The site on this target poses a mixed chemical problem. Tryptophan, leucine, methionine and valine side chains offer greasy surface to cover, but among them lie backbone groups that need a hydrogen-bond partner if water is displaced, and charged residues sit nearby. A binder has to suit all of these at once.

The target is an excisionase-family DNA binding domain-containing protein from Methylobacterium pseudosasicola, possibly a single domain of it, and the binder is an antibody Fv. Every structure and outcome here is computed, and none is measured.

Target sequence: MTANERGQTGAKTISVEEAGRWLGVSRNTAYEAAGRGEIPTIKIGRLLRVPVAPFERMLGLSANSAEAA

Starting antibody: VH: EVQLVQSGPELKKPGASVKVSCKASGYNFTEHAINWVRQAPGQGLEWMGWIVPKVGKSTYADDFKGRFVFSLDTSVSTAYLQISSLKAEDTAVYYCERPIVYDNWGQGTLVTVSS VL: DIQVTQSPSSLSASVGDRVTITCITSTDVSSKLNWYQQKPGKVPKLLISGASTLQPGVPSRFSGSGSGTDFTLTISSLQPEDVATYYCLQYNYLPLTFGQGTKVEIK

Predicted complex (target, then binder):
Amino acid sequence: MTANERGQTGAKTISVEEAGRWLGVSRNTAYEAAGRGEIPTIKIGRLLRVPVAPFERMLGLSANSAEAA
Amino acid sequence: EVQLVQSGPELKKPGASVKVSCKASGYNFTEHAINWVRQAPGQGLEWMGWIVPKVGKSTYADDFKGRFVFSLDTSVSTAYLQISSLKAEDTAVYYCERPIVYDNWGQGTLVTVSS
Amino acid sequence: DIQVTQSPSSLSASVGDRVTITCITSTDVSSKLNWYQQKPGKVPKLLISGASTLQPGVPSRFSGSGSGTDFTLTISSLQPEDVATYYCLQYNYLPLTFGQGTKVEIK
Repeated sequence: MTANERGQTGAKTISVEEAGRWLGVSRNTAYEAAGRGEIPTIKIGRLLRVPVAPFERMLGLSANSAEAA
Repeated sequence: EVQLVQSGPELKKPGASVKVSCKASGYNFTEHAINWVRQAPGQGLEWMGWIVPKVGKSTYADDFKGRFVFSLDTSVSTAYLQISSLKAEDTAVYYCERPIVYDNWGQGTLVTVSS
Repeated sequence: DIQVTQSPSSLSASVGDRVTITCITSTDVSSKLNWYQQKPGKVPKLLISGASTLQPGVPSRFSGSGSGTDFTLTISSLQPEDVATYYCLQYNYLPLTFGQGTKVEIK
């Protein structure tokens, strides 16, 4: 998945809405799932963002098994 | 060790329904998506979509929106594929998979639909 | 949807031959491309992940290269046990998309 922002650790992030598209859900449903902790999130300023690495691992999309710790 | 064990082959008539099971063991079932992949006889592999246990939601490729439904029973670490209103062209082997970096495949379930 | 085209659709080669299979995507998928082997009557097996990462237990005669839109799977010296159909899979965009497959035979 393509990411265009970096979080506090320098890791790439996507929007909650984009994470929702990968999960087959609407924007509102994605924010509700994020609020329940079902989608990994971090705050960058006032924005809620989804870190790509843990999100990809949840979907099994990471090519790097070393990231599964 | 990780295993995905699927239910046995099914022979159905057009218009019927089928439910294929995929029981996972050897890992935390809720931590990773389960892919469903179709292979019609003599044909290539086709990604149908996935279900994400932690969220309880499914993503479907366009050709599989409608009659194809993924579901879960996390109490028994099992994913399901249900196909309703079966057509002859649904005849295929259906695989479940813990995808990509994990490369854990079920053994496949042959569903045959004939009049 | 992204188109993923493999070439050739089939090939027949002698033991010891160098075999190349290509996979072309309609848009840039970065390095998010896998290669799978499926022997007759068997489940698919991952050979190469992330365009070039050889999976544990896969013979070193297999290698993968490419990024963006052009990808190659190479078998440096074809062996009888390599008779199979080979698939690429792009996973940078939904829907995940397999190539149509390349059937490899021994002549």

Numbering runs sequentially along each chain and follows no antibody scheme. Antibody residues are labelled heavy-chain or light-chain, and unlabelled residues belong to the target.

At the start, heavy-chain W50 lies against W22, L59 and L61, and the rest of CDR-H2 covers L23, V25 and M58. CDR-H3 follows the loop from G60 to A63. Light-chain Y91 and L94 meet L61 and W22 respectively, and light-chain K32 forms a salt bridge with E56. Each round mutates the reference, meaning the best design so far, and is compared with it.

## Round 1: light-chain 49 and 96

Light-chain S49→R and L96→Q go in together, and predicted affinity falls sharply. Neither the framework serine nor the CDR-L3 leucine has a steady target contact in the reference, and the mutant cannot be placed on the target with confidence, so contacts offer no explanation. These positions commonly lie near the junction of the two chains, where a bulky charge or the loss of a leucine might disturb loop support. Either mutation could be responsible, and both are dropped.

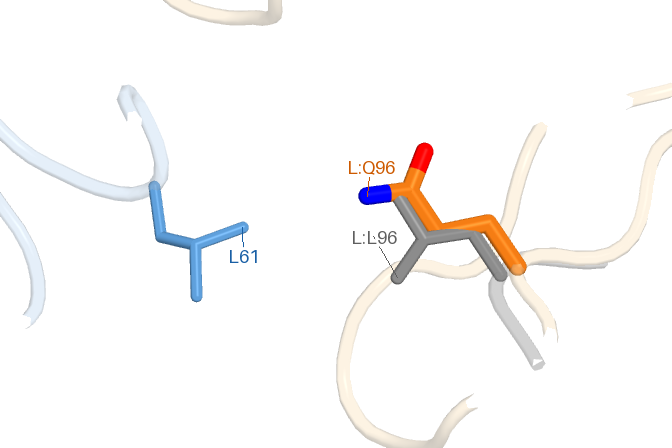
Light-chain L96→Q near target L61, with the old side chain in gray, the new one in orange and target residues in blue. Only one of the repeated predictions is pictured each time, with dashes for its possible hydrogen bonds; the discussion ignores those that don't recur across predictions.

## Round 2: heavy-chain 58 and light-chain 91

With heavy-chain S58→H and light-chain Y91→F, predicted affinity falls. The histidine in CDR-H2 only grazes L23 and G24, as the serine does. The phenylalanine in CDR-L3 keeps the tyrosine's contact with L61 but lacks its hydroxyl. Next door, light-chain N92 loses its hydrogen bond to the M1 backbone. The pair seems to give up a polar contact for no new packing, though the cost cannot be assigned to one mutation. The reference stands.

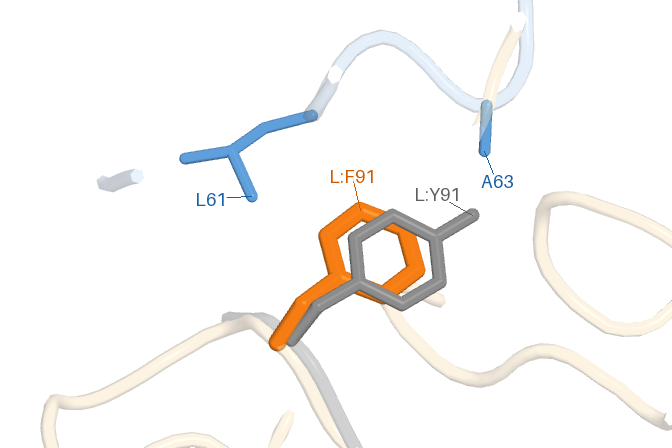
Light-chain Y91→F with target L61 and A63.

## Round 3: heavy-chain 54

Heavy-chain K54→Y brings a steep fall in predicted affinity. In the reference, this CDR-H2 lysine rests against M58, a reminder that lysine has a long hydrocarbon stem. The tyrosine variant has no reliable bound structure to inspect. A rigid ring may not fit where the flexible stem does, and the positive charge may be useful near E38, although no salt bridge is seen. The lysine stays.

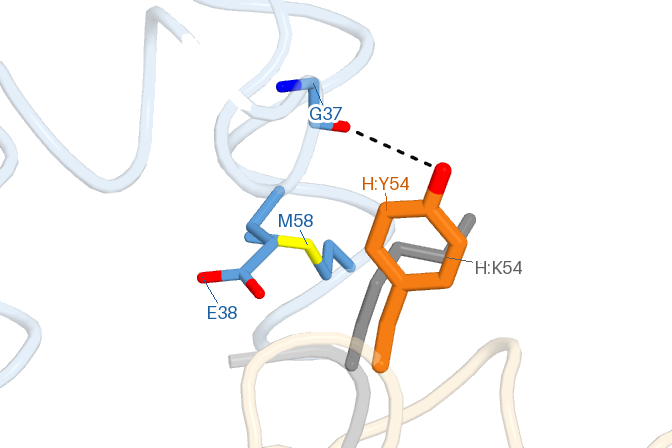
Heavy-chain K54→Y with target G37, E38 and M58.

## Round 4: heavy-chain 33

Predicted affinity falls with heavy-chain A33→L. The alanine in CDR-H1 touches L59 and makes a backbone-to-backbone hydrogen bond with M58. Leucine still touches L59, but the bond is gone. Heavy-chain W50 also loses L59, and heavy-chain V52 and K54 lose M58, while light-chain Y93 picks up T2 and A3. The larger side chain probably props the two surfaces apart where their backbones need to meet, so alanine is kept.

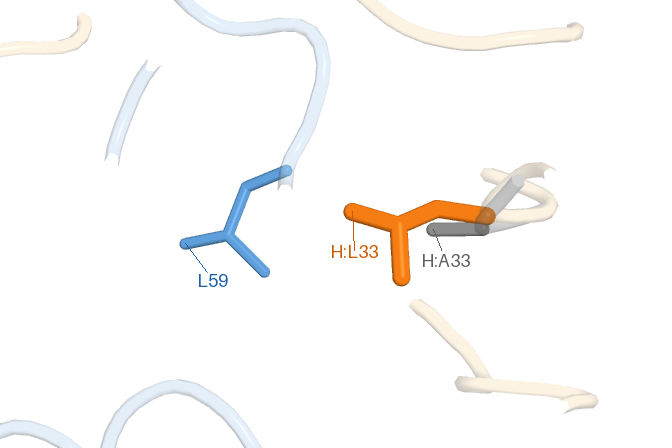
Heavy-chain A33→L beside target L59, with the old binder laid onto the new pose.

## Round 5: heavy-chain 54 and 58

Heavy-chain K54→Y is now paired with heavy-chain S58→M, and predicted affinity falls a long way. The reference has the lysine on M58 and the serine at the fringe of L23 and G24, whereas the mutant's placement is too uncertain to read. Since the tyrosine alone gives the same result in round 3, we learn only that methionine does not rescue it. Neither is retained.

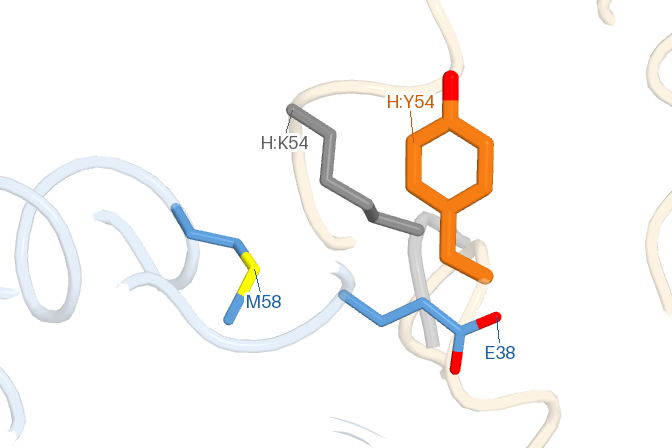
Heavy-chain K54→Y with target E38 and M58.

## Round 6: heavy-chain 32 and 57

Heavy-chain H32→Q and K57→M are made together, and predicted affinity rises. In CDR-H1, the histidine only brushes R57 and M58, while the glutamine settles against G60, which heavy-chain I100 stops touching. In CDR-H2, the lysine contacts V25, and the methionine reaches both V25 and L23. Heavy-chain T59 also gains packing on G24.

Methionine is flexible like lysine but uncharged, which plausibly suits a greasy patch with R36 nearby. The round cannot divide the credit between the mutations, and both enter the new reference.

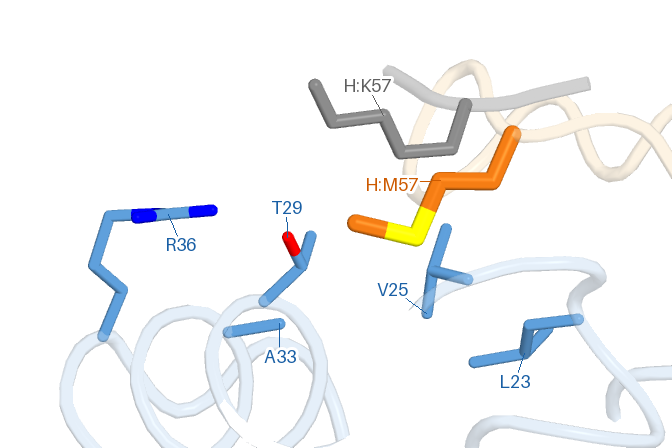
Heavy-chain K57→M with target L23, V25, T29, A33 and R36.

## Round 7: heavy-chain 57

Under heavy-chain M57→E, predicted affinity falls. Glutamate holds on to V25 but loses L23, and heavy-chain T59 no longer packs against G24. Both charged residues tried here, lysine and glutamate, thus miss the L23 contact that methionine makes. That suggests the position calls for nonpolar surface more than for either charge. Methionine remains.

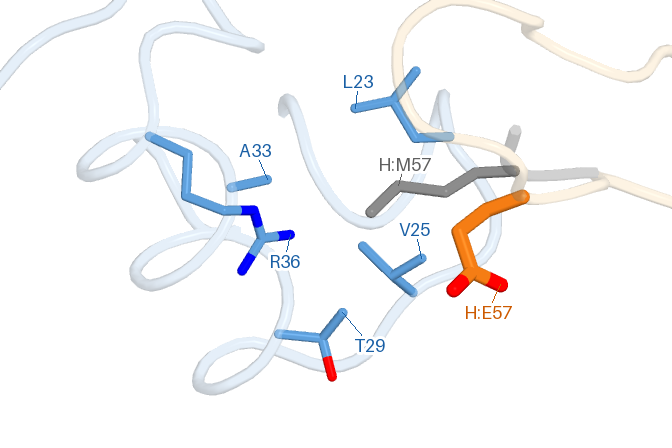
Heavy-chain M57→E with target L23, V25, T29, A33 and R36.

## Round 8: light-chain 30

Light-chain S30→T leaves predicted affinity about level. Neither residue makes a lasting target contact from this spot in CDR-L1, so the extra methyl group apparently has nothing to act on. The reference keeps its serine.

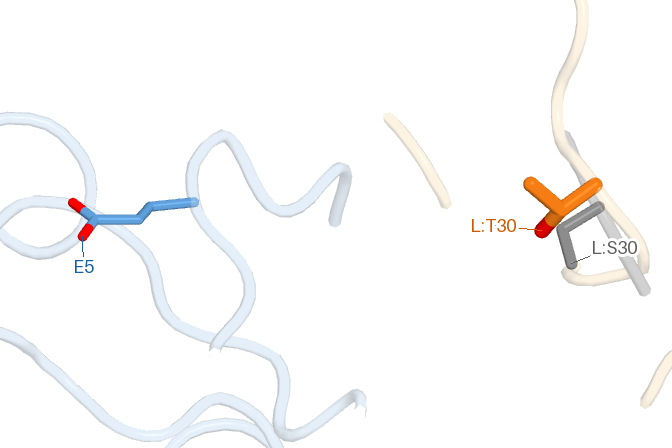
Light-chain S30→T with target E5.

## Round 9: heavy-chain 59

Predicted affinity rises with heavy-chain T59→A. This CDR-H2 threonine hydrogen-bonds to the backbone of W22, L23 and G24 and packs against G24, while alanine merely skims those residues. The one new contact is far off, between light-chain N92 and M1.

The contacts do not readily explain the gain. A hydrogen bond helps only if it repays the cost of shedding water and fitting the group in, and a smaller residue may let the loop sit more comfortably. Alanine is carried forward.

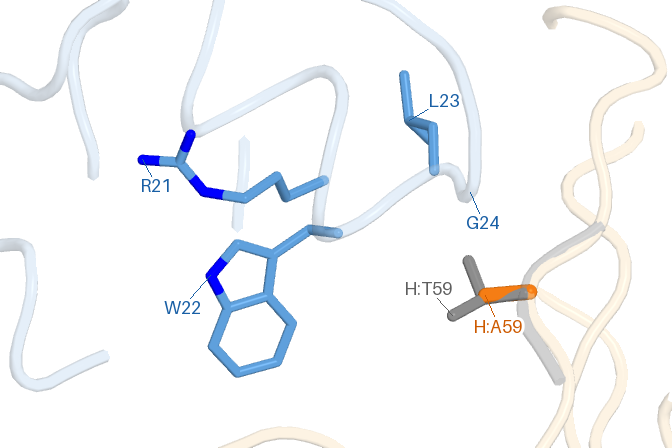
Heavy-chain T59→A with target R21, W22, L23 and G24.

## Round 10: light-chain 56

After light-chain P56→H, predicted affinity is essentially unchanged. This CDR-L2 position has no steady hold on the target with either residue. Heavy-chain V52 loses its contact with M58, at no evident cost, and the mutation is not kept.

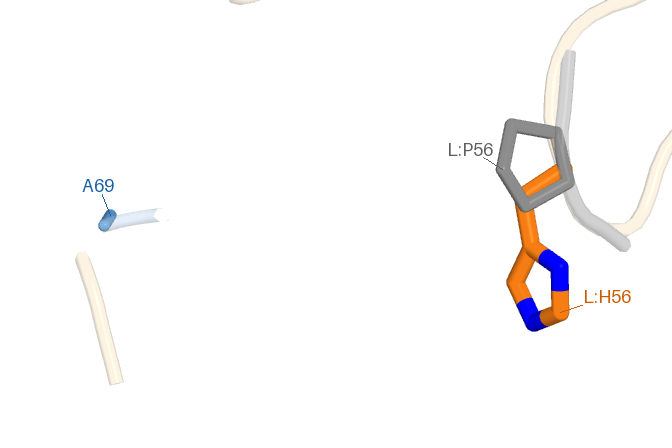
Light-chain P56→H with target A69.

## Round 11: light-chain 28

Light-chain D28→S makes no clear difference to predicted affinity. Neither aspartate nor serine engages the target from this part of CDR-L1. Elsewhere, heavy-chain Y102 gains a hydrogen bond to E67, and heavy-chain E31 comes close to the same glutamate, like charge against like. These effects may offset each other, or may simply reflect a mobile target tail. The reference is unchanged.

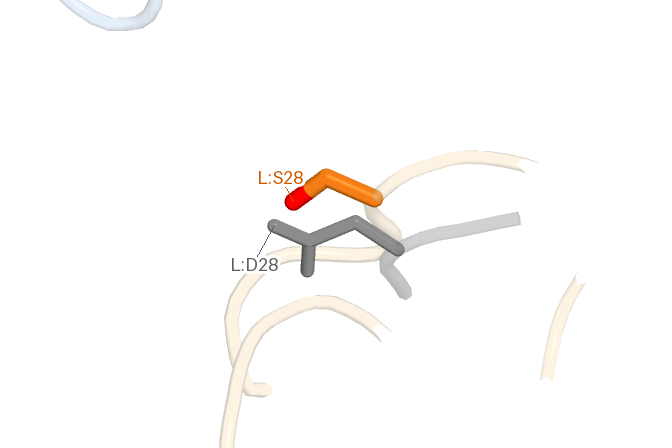
Light-chain D28→S, with no target residue close enough to be drawn.

## Round 12: heavy-chain 99

Heavy-chain P99→F makes predicted affinity fall. The proline in CDR-H3 has only glancing contact with L59 and G60, whereas phenylalanine packs against both and against L61. Heavy-chain V101 loses a backbone hydrogen bond with G60 that it makes in the current reference, and light-chain N92 gains one with M1. More contact is evidently not enough: the ring may crowd the target loop that CDR-H3 runs beside. It is discarded.

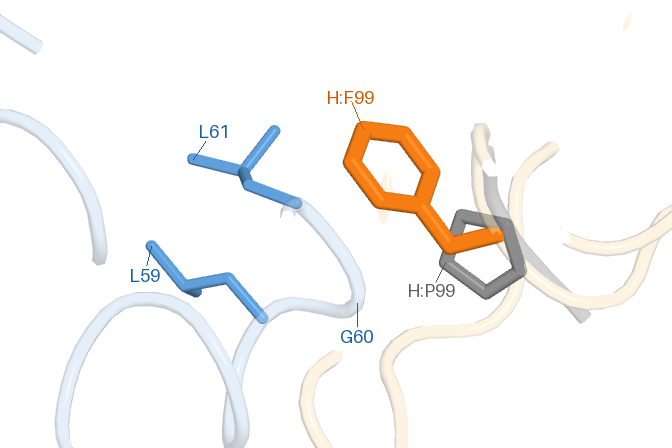
Heavy-chain P99→F with target L59, G60 and L61.

## Round 13: heavy-chain 99 again

With heavy-chain P99→G, predicted affinity rises. Glycine touches L59 and G60 as lightly as proline does, but its neighbours rearrange. The backbone hydrogen bond with G60 passes from heavy-chain V101 to heavy-chain I100, and heavy-chain V101 now packs on L61.

Since phenylalanine also removes the old bond, that loss alone cannot explain either outcome. A reading that fits all three residues is that this position needs room and backbone freedom, so the loop can settle against the target. Glycine joins the reference.

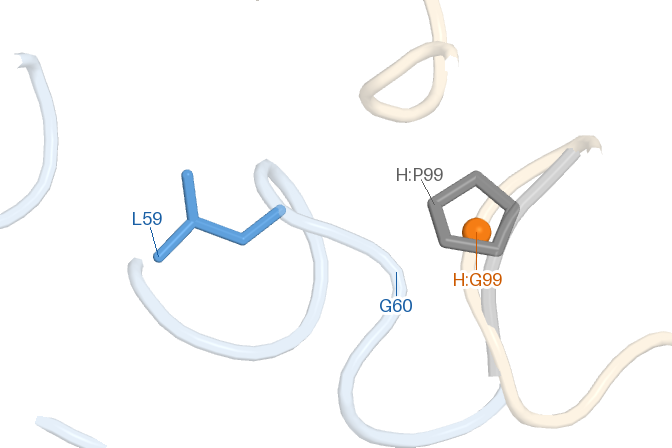
Heavy-chain P99→G with target L59 and G60.

## Round 14: heavy-chain 100

Predicted affinity holds roughly steady with heavy-chain I100→V. Valine preserves both the backbone hydrogen bond with G60 and the packing on L61, so isoleucine's extra carbon seems dispensable. Heavy-chain V101 regains its backbone bond with G60 and heavy-chain Y102 packs against that glycine, without a clear benefit. Isoleucine stays in place.

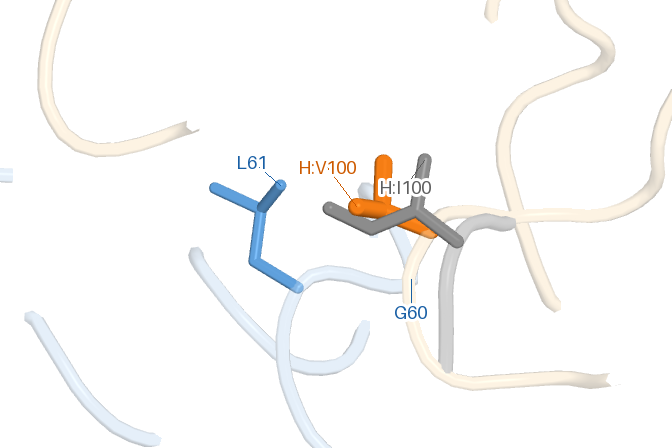
Heavy-chain I100→V with target G60 and L61.

## Round 15: heavy-chain 32 and 58

Heavy-chain Q32→Y and S58→M are combined, and predicted affinity falls. Glutamine sits against G60, while tyrosine makes only faint contact with R57, M58 and G60. The methionine keeps the backbone hydrogen bond with L23 that the serine makes in the current reference. Heavy-chain V101 and Y102 gain the same G60 contacts as in round 14.

Tyrosine resembles the original histidine in making little contact, hinting that rings fit poorly here, but the methionine could also be at fault. Neither is adopted.

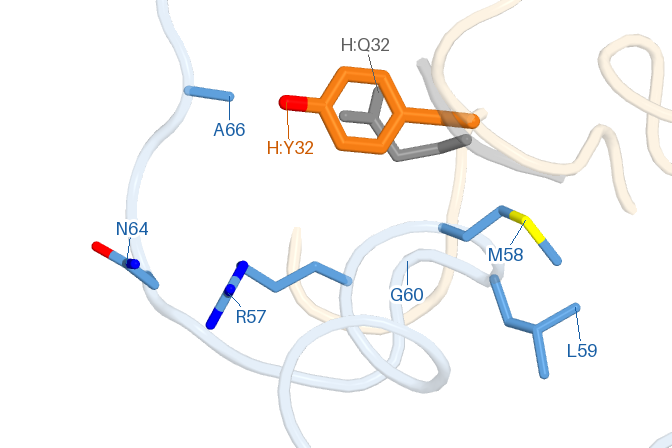
Heavy-chain Q32→Y with target R57, M58, L59, G60, N64 and A66.

## What this target wants

The best design is the reference from round 13, carrying heavy-chain H32→Q, K57→M, T59→A and P99→G with the light chain untouched. Its predicted affinity is far above that of the start, and its interface is modelled with confidence.

Final antibody: VH: EVQLVQSGPELKKPGASVKVSCKASGYNFTEQAINWVRQAPGQGLEWMGWIVPKVGMSAYADDFKGRFVFSLDTSVSTAYLQISSLKAEDTAVYYCERGIVYDNWGQGTLVTVSS VL: DIQVTQSPSSLSASVGDRVTITCITSTDVSSKLNWYQQKPGKVPKLLISGASTLQPGVPSRFSGSGSGTDFTLTISSLQPEDVATYYCLQYNYLPLTFGQGTKVEIK

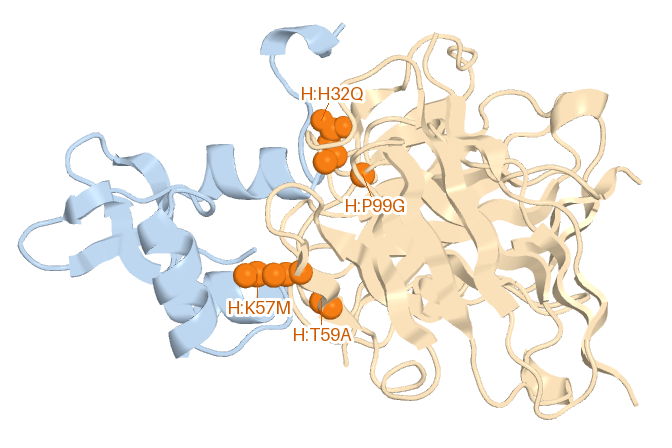
The final complex, with the target in pale blue, the binder in pale orange and side chains that differ from the start as orange spheres.

The predictions favor nonpolar cover for the target's greasy residues. Heavy-chain W50 spans W22, L59 and L61, and heavy-chain V52, V55 and M57 gather around L23. L61 is also met by heavy-chain I100, where valine serves about equally, and by heavy-chain V101 and light-chain Y91, while light-chain L94 rests on W22.

Near the target's backbone, they favor small residues: alanine at heavy-chain 33 and 59, and glycine at heavy-chain 99. In the final model, heavy-chain A33, S58 and I100 pair backbone to backbone with M58, L23 and G60 respectively. Lysine is preferred to tyrosine at heavy-chain 54, and glutamine at heavy-chain 32 is supported only by paired mutations. Around the rim, light-chain K32 and heavy-chain R98 form salt bridges with E56 and E67, and light-chain N92 hydrogen-bonds to M1 and T2, though no round tests these residues directly.

The predictions argue against bulk at heavy-chain 33 and 99, a charge at heavy-chain 57, and the combination of arginine and glutamine at light-chain 49 and 96. The changes tried at light-chain 28, 30 and 56 offer little. Overall, they favor a binder that covers the nonpolar side chains while leaving room for the two backbones to meet.